# Shaping a nanobody against a DUF3846 protein

The target is a DUF3846 domain-containing protein. Its binding site combines helical surfaces, neighboring loops and one strand residue.

Target sequence: MKTVKVTTDNKVSIIDVDFSDFKSIQQAIGGSFETVHTQLMADYFKNPSVIMLVDEEGLVKGLSENALGCALYGTARHGYPIVGDLIFGIVVGEDIVGPENPEAMIERLIGTFIGLKRV

Starting nanobody: EVKLVESGGGLVQPGGSLRLSCAASGRISSFSYVGWYRQTPGKQRDLVAGIFAQSLLIYGDSVKGRFTISRDNTKNTVYLQMNSLKPEDTAVYYCAAARNTVLYLSEADYWGQGTQVTVSS

The two are predicted to dock like this:
């Protein structure tokens, strides 16, 4: 499936990920992953099913801050930044799938956040 | 304690320009987020513009293309250049900042006292 990846140096791209295979997700992120959902992100995408997948050990590994991830996270209540590369997913029931239109997702992000570079 | 002080507000005719400044008592480079918000009486504060992690910029839909946020770390100041001003831009403008790299506190760590901008013929 296609999804959008955002790197810590603000590059955005469409990649192939098999969301049914956790090793495919791990290769895209660079490690074991956790999911992140916020109301800010739901409102921004007008879709409550959108999540970010991030490296669950990113802080311990000393990964760089992901500016877009932090912007979509929206609150400091966790006390920690979003770090490392991230990908988006859509929750459908108990499954995670890619966005229906990854091109529209990238264009929305680039239209909102000045400083993203499509690669 | 960090203090944020806005200046540059005032009365301006439609189509005019203003430049707002936000002077910080702490080093502005130490904040993961700096931004401008505005509020009309009886309404919630709206995002006008922000800088995330010193690298990404965001603008509210109604001001994109007309307003520019910038920062000058040597002067410890954040700016909002407002061009092509409209009556609906009339509001109190607030500077805000957060030390955490996690942004968008519903209440940022630090807020200025606000500066009034009035766009009227």
């Amino acid at each position: 499936m296609k999804t959008v990846k955002v790197t810590t140096d603000n590059k955005v791209s469409i990649i192939d990920v098999d969301f049914s295979d956790f090793k495919s997700i791990q290769q895209a992120i660079g490690g074991s992953f956790e999911t992140v959902h916020t109301q800010l992100m739901a409102d921004y995408f007008k879709n409550p099913s959108v999540i970010m997948l991030v490296d669950e050990e990113g802080l311990v590994k000393g990964l760089s801050e992901n500016a877009l991830g932090c912007a979509l996270y929206g609150t400091a209540r966790h006390g920690y930044p979003i770090v490392g590369d991230l990908i988006f997913g859509i929750v459908v029931g108990e499954d995670i799938v890619g966005p229906e239109n990854p091109e529209a997702m990238i264009e929305r992000l680039i239209g909102t956040f000045i400083g993203l570079k499509r690669v | 304690e960090v203090k944020l002080v806005e200046s540059g507000g005032g009365l301006v005719q439609p189509g005019g320009s203003l430049r707002l400044s936000c002077a910080a008592s702490g080093r502005i480079s130490s904040f993961s987020y700096v931004g401008w918000y505005r509020q009309t009486p009886g309404k919630q504060r709206d995002l006008v513009a922000g800088i995330f992690a010193q690298s990404l910029l965001i603008y509210g839909d109604s001001v994109k293309g007309r307003f520019t946020i910038s920062r000058d770390n040597t002067k410890n100041t954040v700016y909002l250049q407002m061009n092509s001003l409209k009556p609906e831009d009339t509001a109190v403008y607030y500077c805000a900042a957060a030390r955490n790299t996690v942004l968008y506190l519903s209440e940022a760590d630090y807020w200025g006292q606000g500066t009034q901008v009035t766009v009227s013929s």

Numbering runs sequentially along each chain. Initially, the binder's CDR2 loop meets target Asn10, Ala67, Leu68, Ala71 and Thr112 through Leu116, while CDR3 reaches target Leu40. All structures and outcomes here are computed predictions, untested by experiment. Each trial edits the template, the best design so far, and is compared with it.

## 1. Leu56Tyr/Leu103Ser

How would Leu56Tyr/Leu103Ser change the interaction with the target? It is predicted to weaken it greatly. In CDR2, Leu56 nestles among target Ala67, Leu68, Phe113 and Leu116, while CDR3's Leu103 only grazes the surface. The variant cannot be placed reliably, perhaps because tyrosine crowds that nonpolar patch.

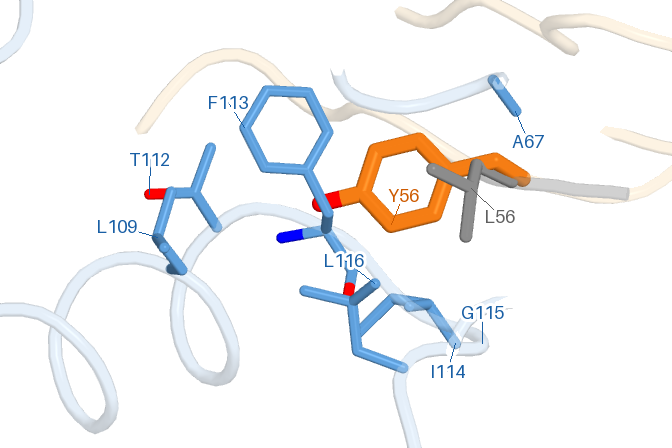
Leu56Tyr on the template's pose, old side chain gray and new orange, with target residues including Ala67, Phe113 and Leu116 in blue. In every panel, a dashed line is a polar contact in that particular model; some don't hold up in repeat predictions, and the text doesn't count them.

## 2. Val102Phe/Tyr104Gly

Is the binder weaker or stronger with Val102Phe/Tyr104Gly? Neither, by prediction, so the template stays. Binder Val102 loses glancing contacts with target Cys70 and Tyr73, and glycine gives up the tyrosine's packing against target Leu40. These contacts seem to contribute little here.

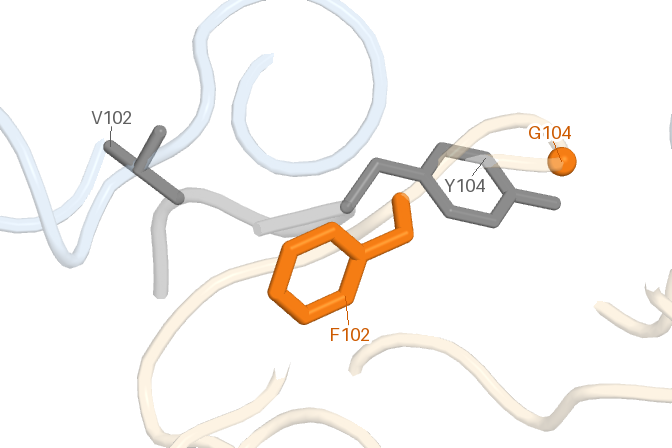
Val102Phe/Tyr104Gly, with the template overlaid on the new pose and no target residue near enough to draw.

## 3. Ile58Pro/Val102Ile

Would you keep Ile58Pro/Val102Ile or drop it? Drop it; predicted binding suffers badly. Binder Ile58 rests on target Thr112 in the template, but the variant has no dependable pose. Proline may distort the backbone beside binder Leu57, which hydrogen-bonds to target Ile114, though Val102Ile could contribute.

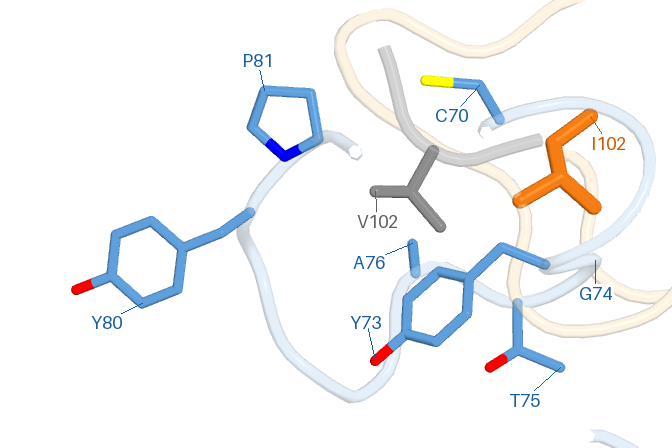
Val102Ile on the template's pose, near target Cys70, Tyr73 and Gly74.

## 4. Thr101Gly/Val102Phe

What would Thr101Gly/Val102Phe do to the interaction? It is expected to change little, and the template stays. Binder Thr101 skims target Cys70; glycine skims that residue and Gly74 through Ala76. Binder Phe102 again finds no lasting partner, so only marginal contacts change.

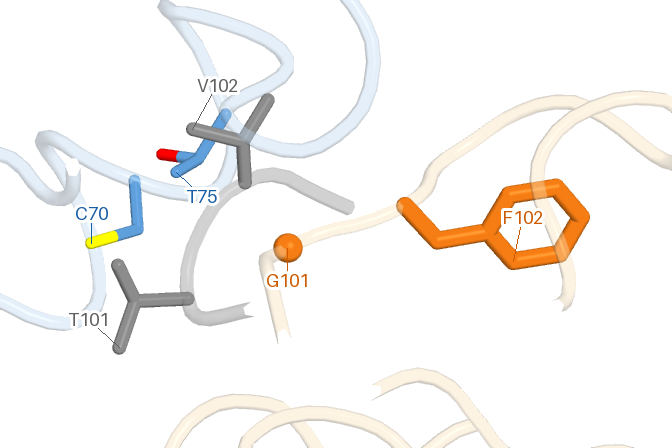
Thr101Gly/Val102Phe near target Cys70 and Thr75, with the template overlaid on the new pose.

## 5. Phe52Ile/Leu103Ile

Does Phe52Ile/Leu103Ile make binding weaker or stronger? Much stronger in the model, and this becomes the template. Binder Phe52 lies against target Ala71, whereas isoleucine also reaches Ala67 and Phe113. Binder Ile103 turns a light touch on target Ala71 into packing. Compact, branched side chains may fit this helix better, though neither edit is tested alone.

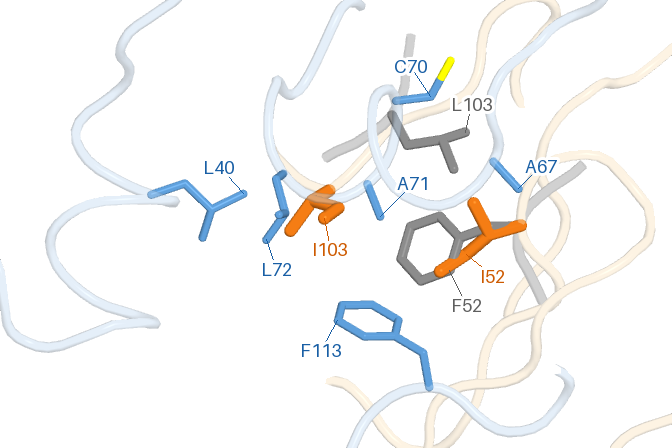
Phe52Ile/Leu103Ile beside target Ala67, Ala71 and Phe113.

## 6. Ser55Glu/Leu57Val

Is Ser55Glu/Leu57Val worth keeping? No; computed binding suffers. Binder position 55 still hydrogen-bonds to target Asn10, and position 57 retains its backbone bond to target Ile114. The contacts do not explain the loss.

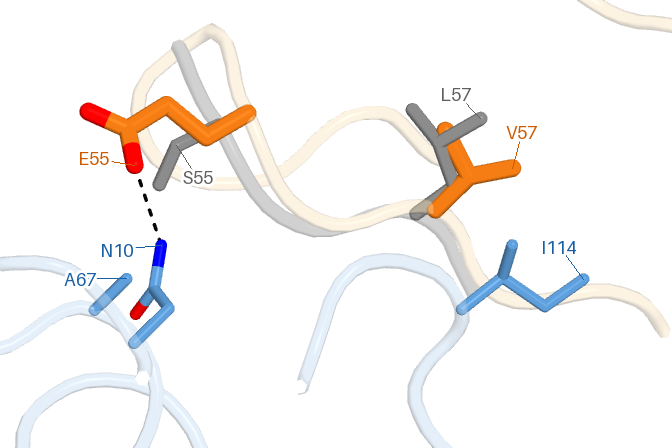
Ser55Glu/Leu57Val with target Asn10, Ala67 and Ile114.

## 7. Leu56Pro/Tyr104Leu

How would Leu56Pro/Tyr104Leu affect the interaction? It would sharply weaken it in the model, leaving no trustworthy pose. Binder Tyr104 has no steady partner in this template, so suspicion falls on position 56, where proline would restrict the backbone and remove leucine's reach toward target Leu68 and Leu116.

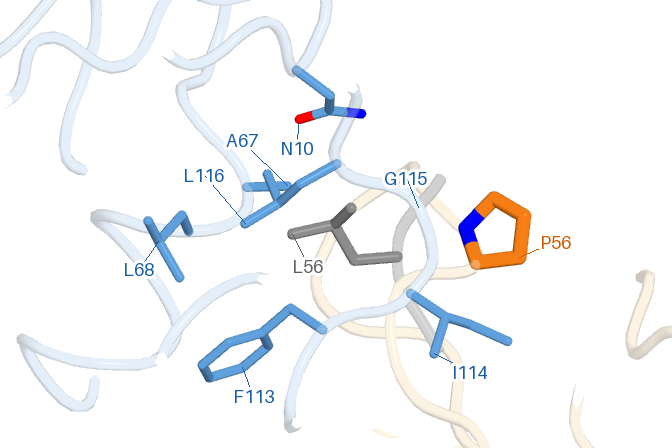
Leu56Pro among target Asn10, Leu68 and Leu116.

## 8. Ile52Trp/Tyr59Val

Is binding weaker or stronger with Ile52Trp/Tyr59Val? Far weaker, by prediction. Both positions keep their partners, but the binder shifts, losing hydrogen bonds from its Ser32 and Ser55 to target Glu65 and Asn10, plus packing against target Ala76. Bulky tryptophan may push it out of place.

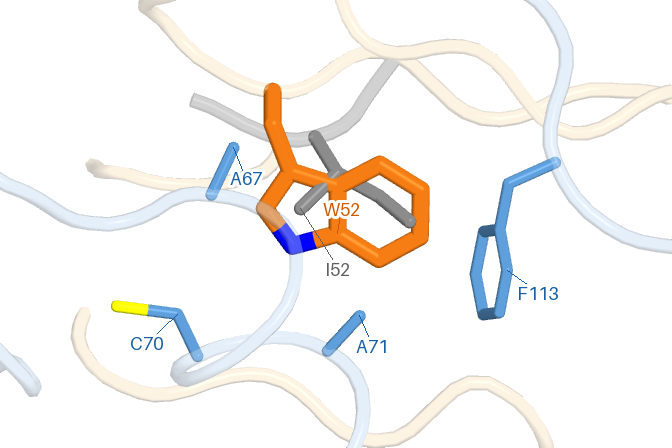
Ile52Trp beside target Ala67, Ala71 and Phe113.

## 9. Ile103Leu/Tyr104Arg

Would you keep or drop Ile103Leu/Tyr104Arg? Drop it; predicted binding declines. Binder Arg104 gains a salt bridge to target Asp43, and both new residues meet target Leu40, but binder Ile52 leaves target Ala67. The added charge pair apparently cannot offset an altered fit.

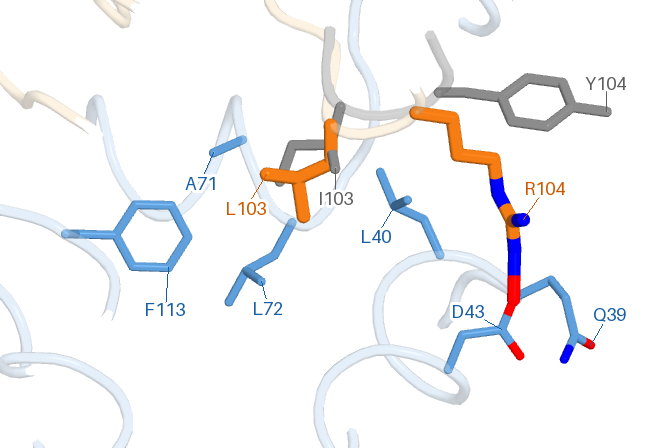
Ile103Leu/Tyr104Arg near target Leu40, Asp43 and Ala71, with the template overlaid on the new pose.

## 10. Ser55Asp/Ile103Leu

How would Ser55Asp/Ile103Leu change the interaction? It is expected to weaken it. Binder Leu103 adds contact with target Leu40, but Asp55 loses serine's hydrogen bond to target Asn10, and binder Ser32 releases target Glu65. Those bonds may outweigh the extra packing.

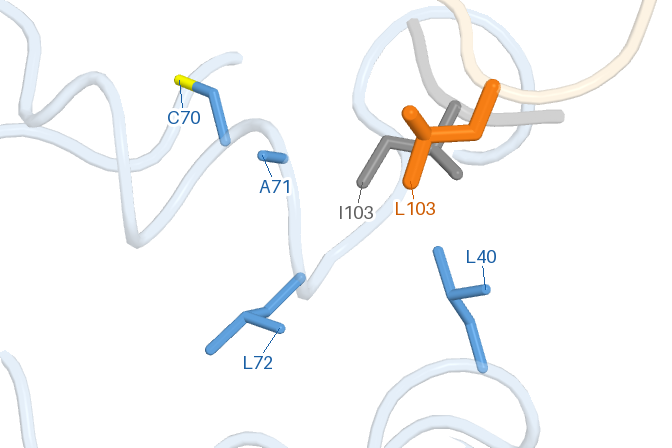
Ile103Leu with target Leu40, Ala71 and Leu72.

## 11. Ser55Arg/Ile103Leu

Does Ser55Arg/Ile103Leu give a weaker or stronger binder? A much weaker one, as modelled. The same two hydrogen bonds disappear, along with binder Val102's packing against target Ala76. Only position 55 differs from the previous variant, so arginine fares worse than aspartate here, possibly because of its length.

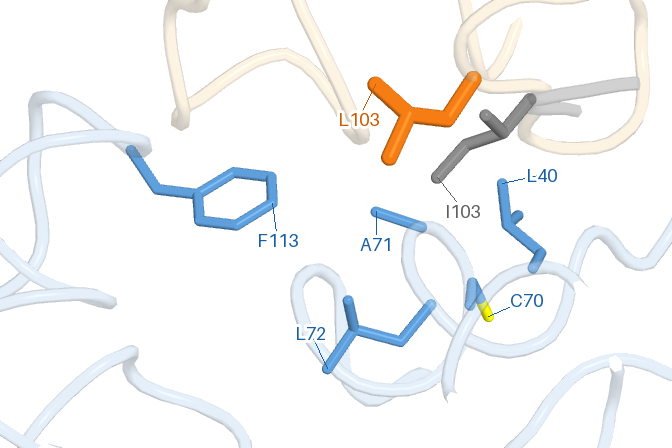
Ile103Leu with target Leu40, Ala71 and Phe113.

## 12. Asn100Tyr/Thr101Phe

Should Asn100Tyr/Thr101Phe be kept or dropped? Keep it as the new template; predicted binding improves. Where binder Asn100 hardly reaches the target, tyrosine hydrogen-bonds to target Glu65 and lies against Cys70, Thr75 and Ala76, plausibly exploiting both its hydroxyl and its ring. Binder position 101 moves from target Cys70 to Ala71.

Binder Arg99 gains a salt bridge to target Glu65 as binder Ser32 loses its bond there. Binder Ile103 reaches target Tyr44, although binder Ile52 leaves target Ala67 and Ala71.

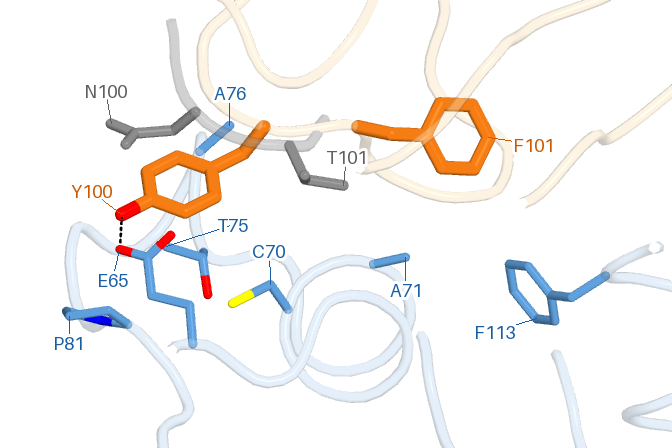
Asn100Tyr/Thr101Phe near target Glu65, Cys70 and Ala71, with the previous template overlaid on the new pose.

## 13. Leu57Ile/Tyr104Val

What would Leu57Ile/Tyr104Val do to the interaction? It is predicted to weaken it severely. Binder Ile57 keeps the backbone bond to target Ile114, but valine loses the packing that binder Tyr104 now makes with target Asp43 and Tyr44. Neighboring Ile103 loses target Tyr44 and a backbone bond to Ala71, suggesting that the binder's tyrosine now braces CDR3.

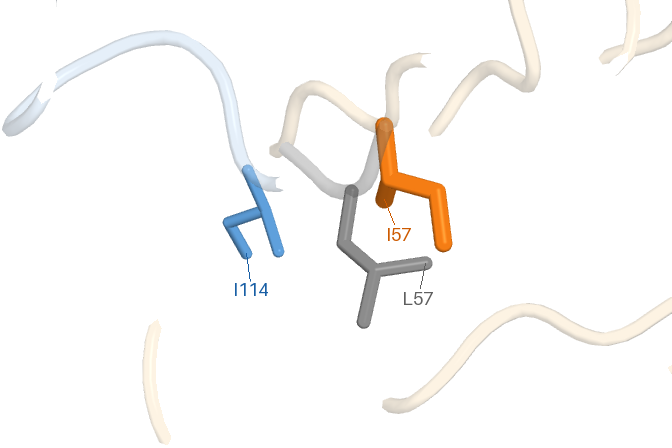
Leu57Ile beside target Ile114.

## 14. Tyr59Met/Ile103Trp

Is the binder weaker or stronger with Tyr59Met/Ile103Trp? Weaker, by prediction. Binder position 59 only brushes target Ile114 either way. Tryptophan retains target Tyr44 and the backbone bond to Ala71, but loses isoleucine's packing with Ala71 and Leu72, perhaps because it is too broad.

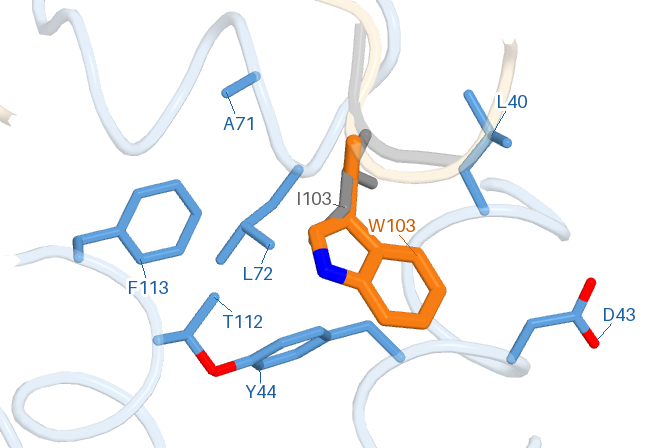
Ile103Trp among target Tyr44, Ala71 and Leu72.

## 15. Ile52Gln/Val102Ile

Would you carry Ile52Gln/Val102Ile forward? No; computed binding falls steeply, and no reliable pose emerges. In the template, binder Ile52 meets target Phe113, and binder Val102 meets target Gly74 and Ala76. Polar glutamine may suit the aromatic neighbor poorly, or the larger isoleucine may crowd the target loop.

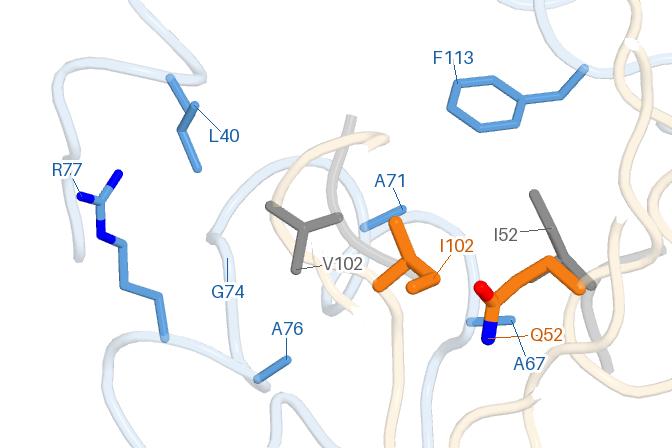
Ile52Gln/Val102Ile on the template's pose, near target Gly74, Ala76 and Phe113.

## 16. Ala53Leu/Leu56Met

How would Ala53Leu/Leu56Met alter the interaction? It would weaken it in the model. Binder Leu53 presses against target Ala67, which alanine only grazes, while methionine trades target Gly115 for Phe113 and retains Asn10 and Leu116. These contacts offer no clear explanation.

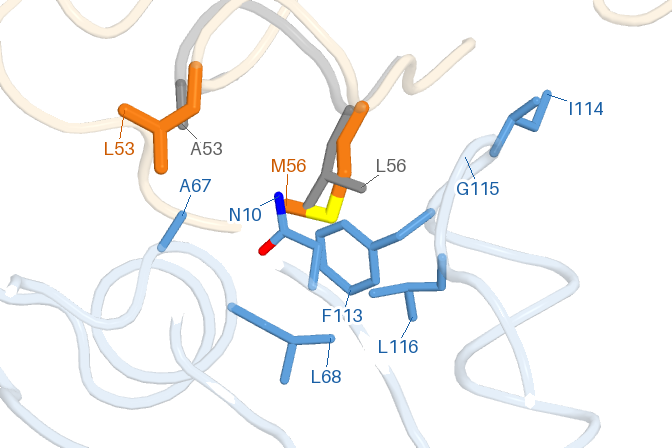
Ala53Leu/Leu56Met near target Ala67, Phe113 and Leu116.

## 17. Ile103Ala/Tyr104Arg

Does Ile103Ala/Tyr104Arg leave binding weaker or stronger? Much weaker, as computed. Alanine loses isoleucine's hold on target Tyr44, Ala71 and Leu72, including the backbone bond. Arginine gives up tyrosine's packing without forming a salt bridge to target Asp43. Together, the edits probably remove a hydrophobic anchor.

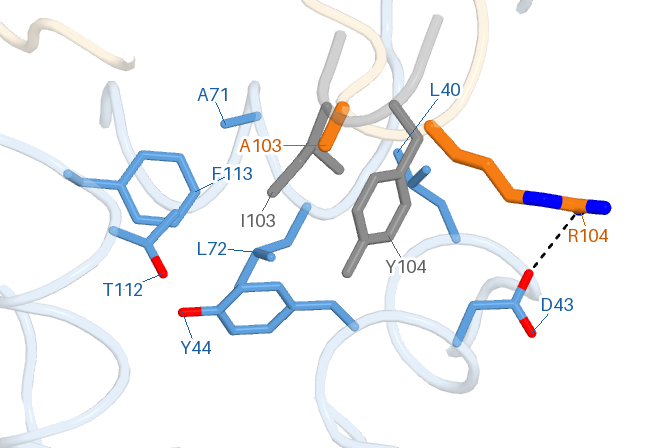
Ile103Ala/Tyr104Arg near target Asp43, Tyr44 and Leu72.

## 18. Ser55Thr/Val102Ala

Would you keep Ser55Thr/Val102Ala or drop it? Keep it as the template; predicted binding improves. Threonine preserves the hydrogen bond to target Asn10, alanine retains target Gly74 while releasing Ala76, and binder Leu56 gains target Phe113. Either edit may help the loops settle.

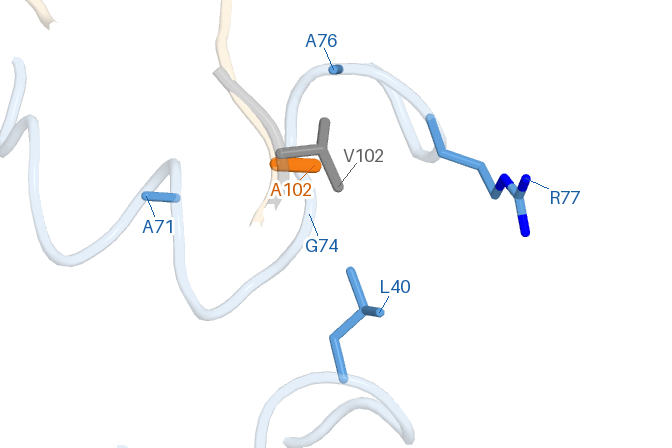
Val102Ala near target Ala71, Gly74 and Ala76.

## What this target wants from a binder

The best design carries Phe52Ile/Ser55Thr/Asn100Tyr/Thr101Phe/Val102Ala/Leu103Ile. Its interface is confidently modelled, and it is predicted to bind far better than the start.

Final sequence: EVKLVESGGGLVQPGGSLRLSCAASGRISSFSYVGWYRQTPGKQRDLVAGIIAQTLLIYGDSVKGRFTISRDNTKNTVYLQMNSLKPEDTAVYYCAAARYFAIYLSEADYWGQGTQVTVSS

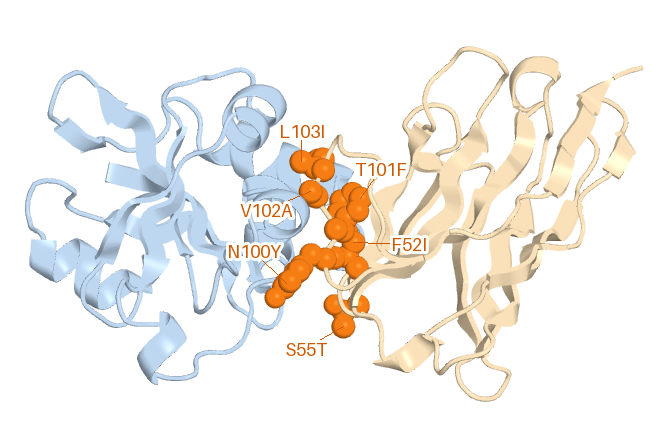
The final complex, target pale blue and binder pale orange, with side chains that differ from the start as orange spheres.

In CDR2, the predictions favor Ile52 against target Phe113, a small hydroxyl side chain at 55 for target Asn10, and Leu56 against target Phe113, Gly115 and Leu116. Binder Leu57 supplies a backbone bond to target Ile114, and binder Ile58 covers target Thr112.

In CDR3, they favor Arg99 and Tyr100 around target Glu65, Phe101 on target Ala71, and small Ala102 beside target Gly74. Branched Ile103 and aromatic Tyr104 meet the helices around target Tyr44, while binder Glu107 pairs with target Arg77.

Because edits come in pairs, individual preferences remain inferences. Still, the predictions argue against proline at binder positions 56 and 58, other replacements for Leu56 or Ile103, charge at 55, and bulky or polar side chains at 52.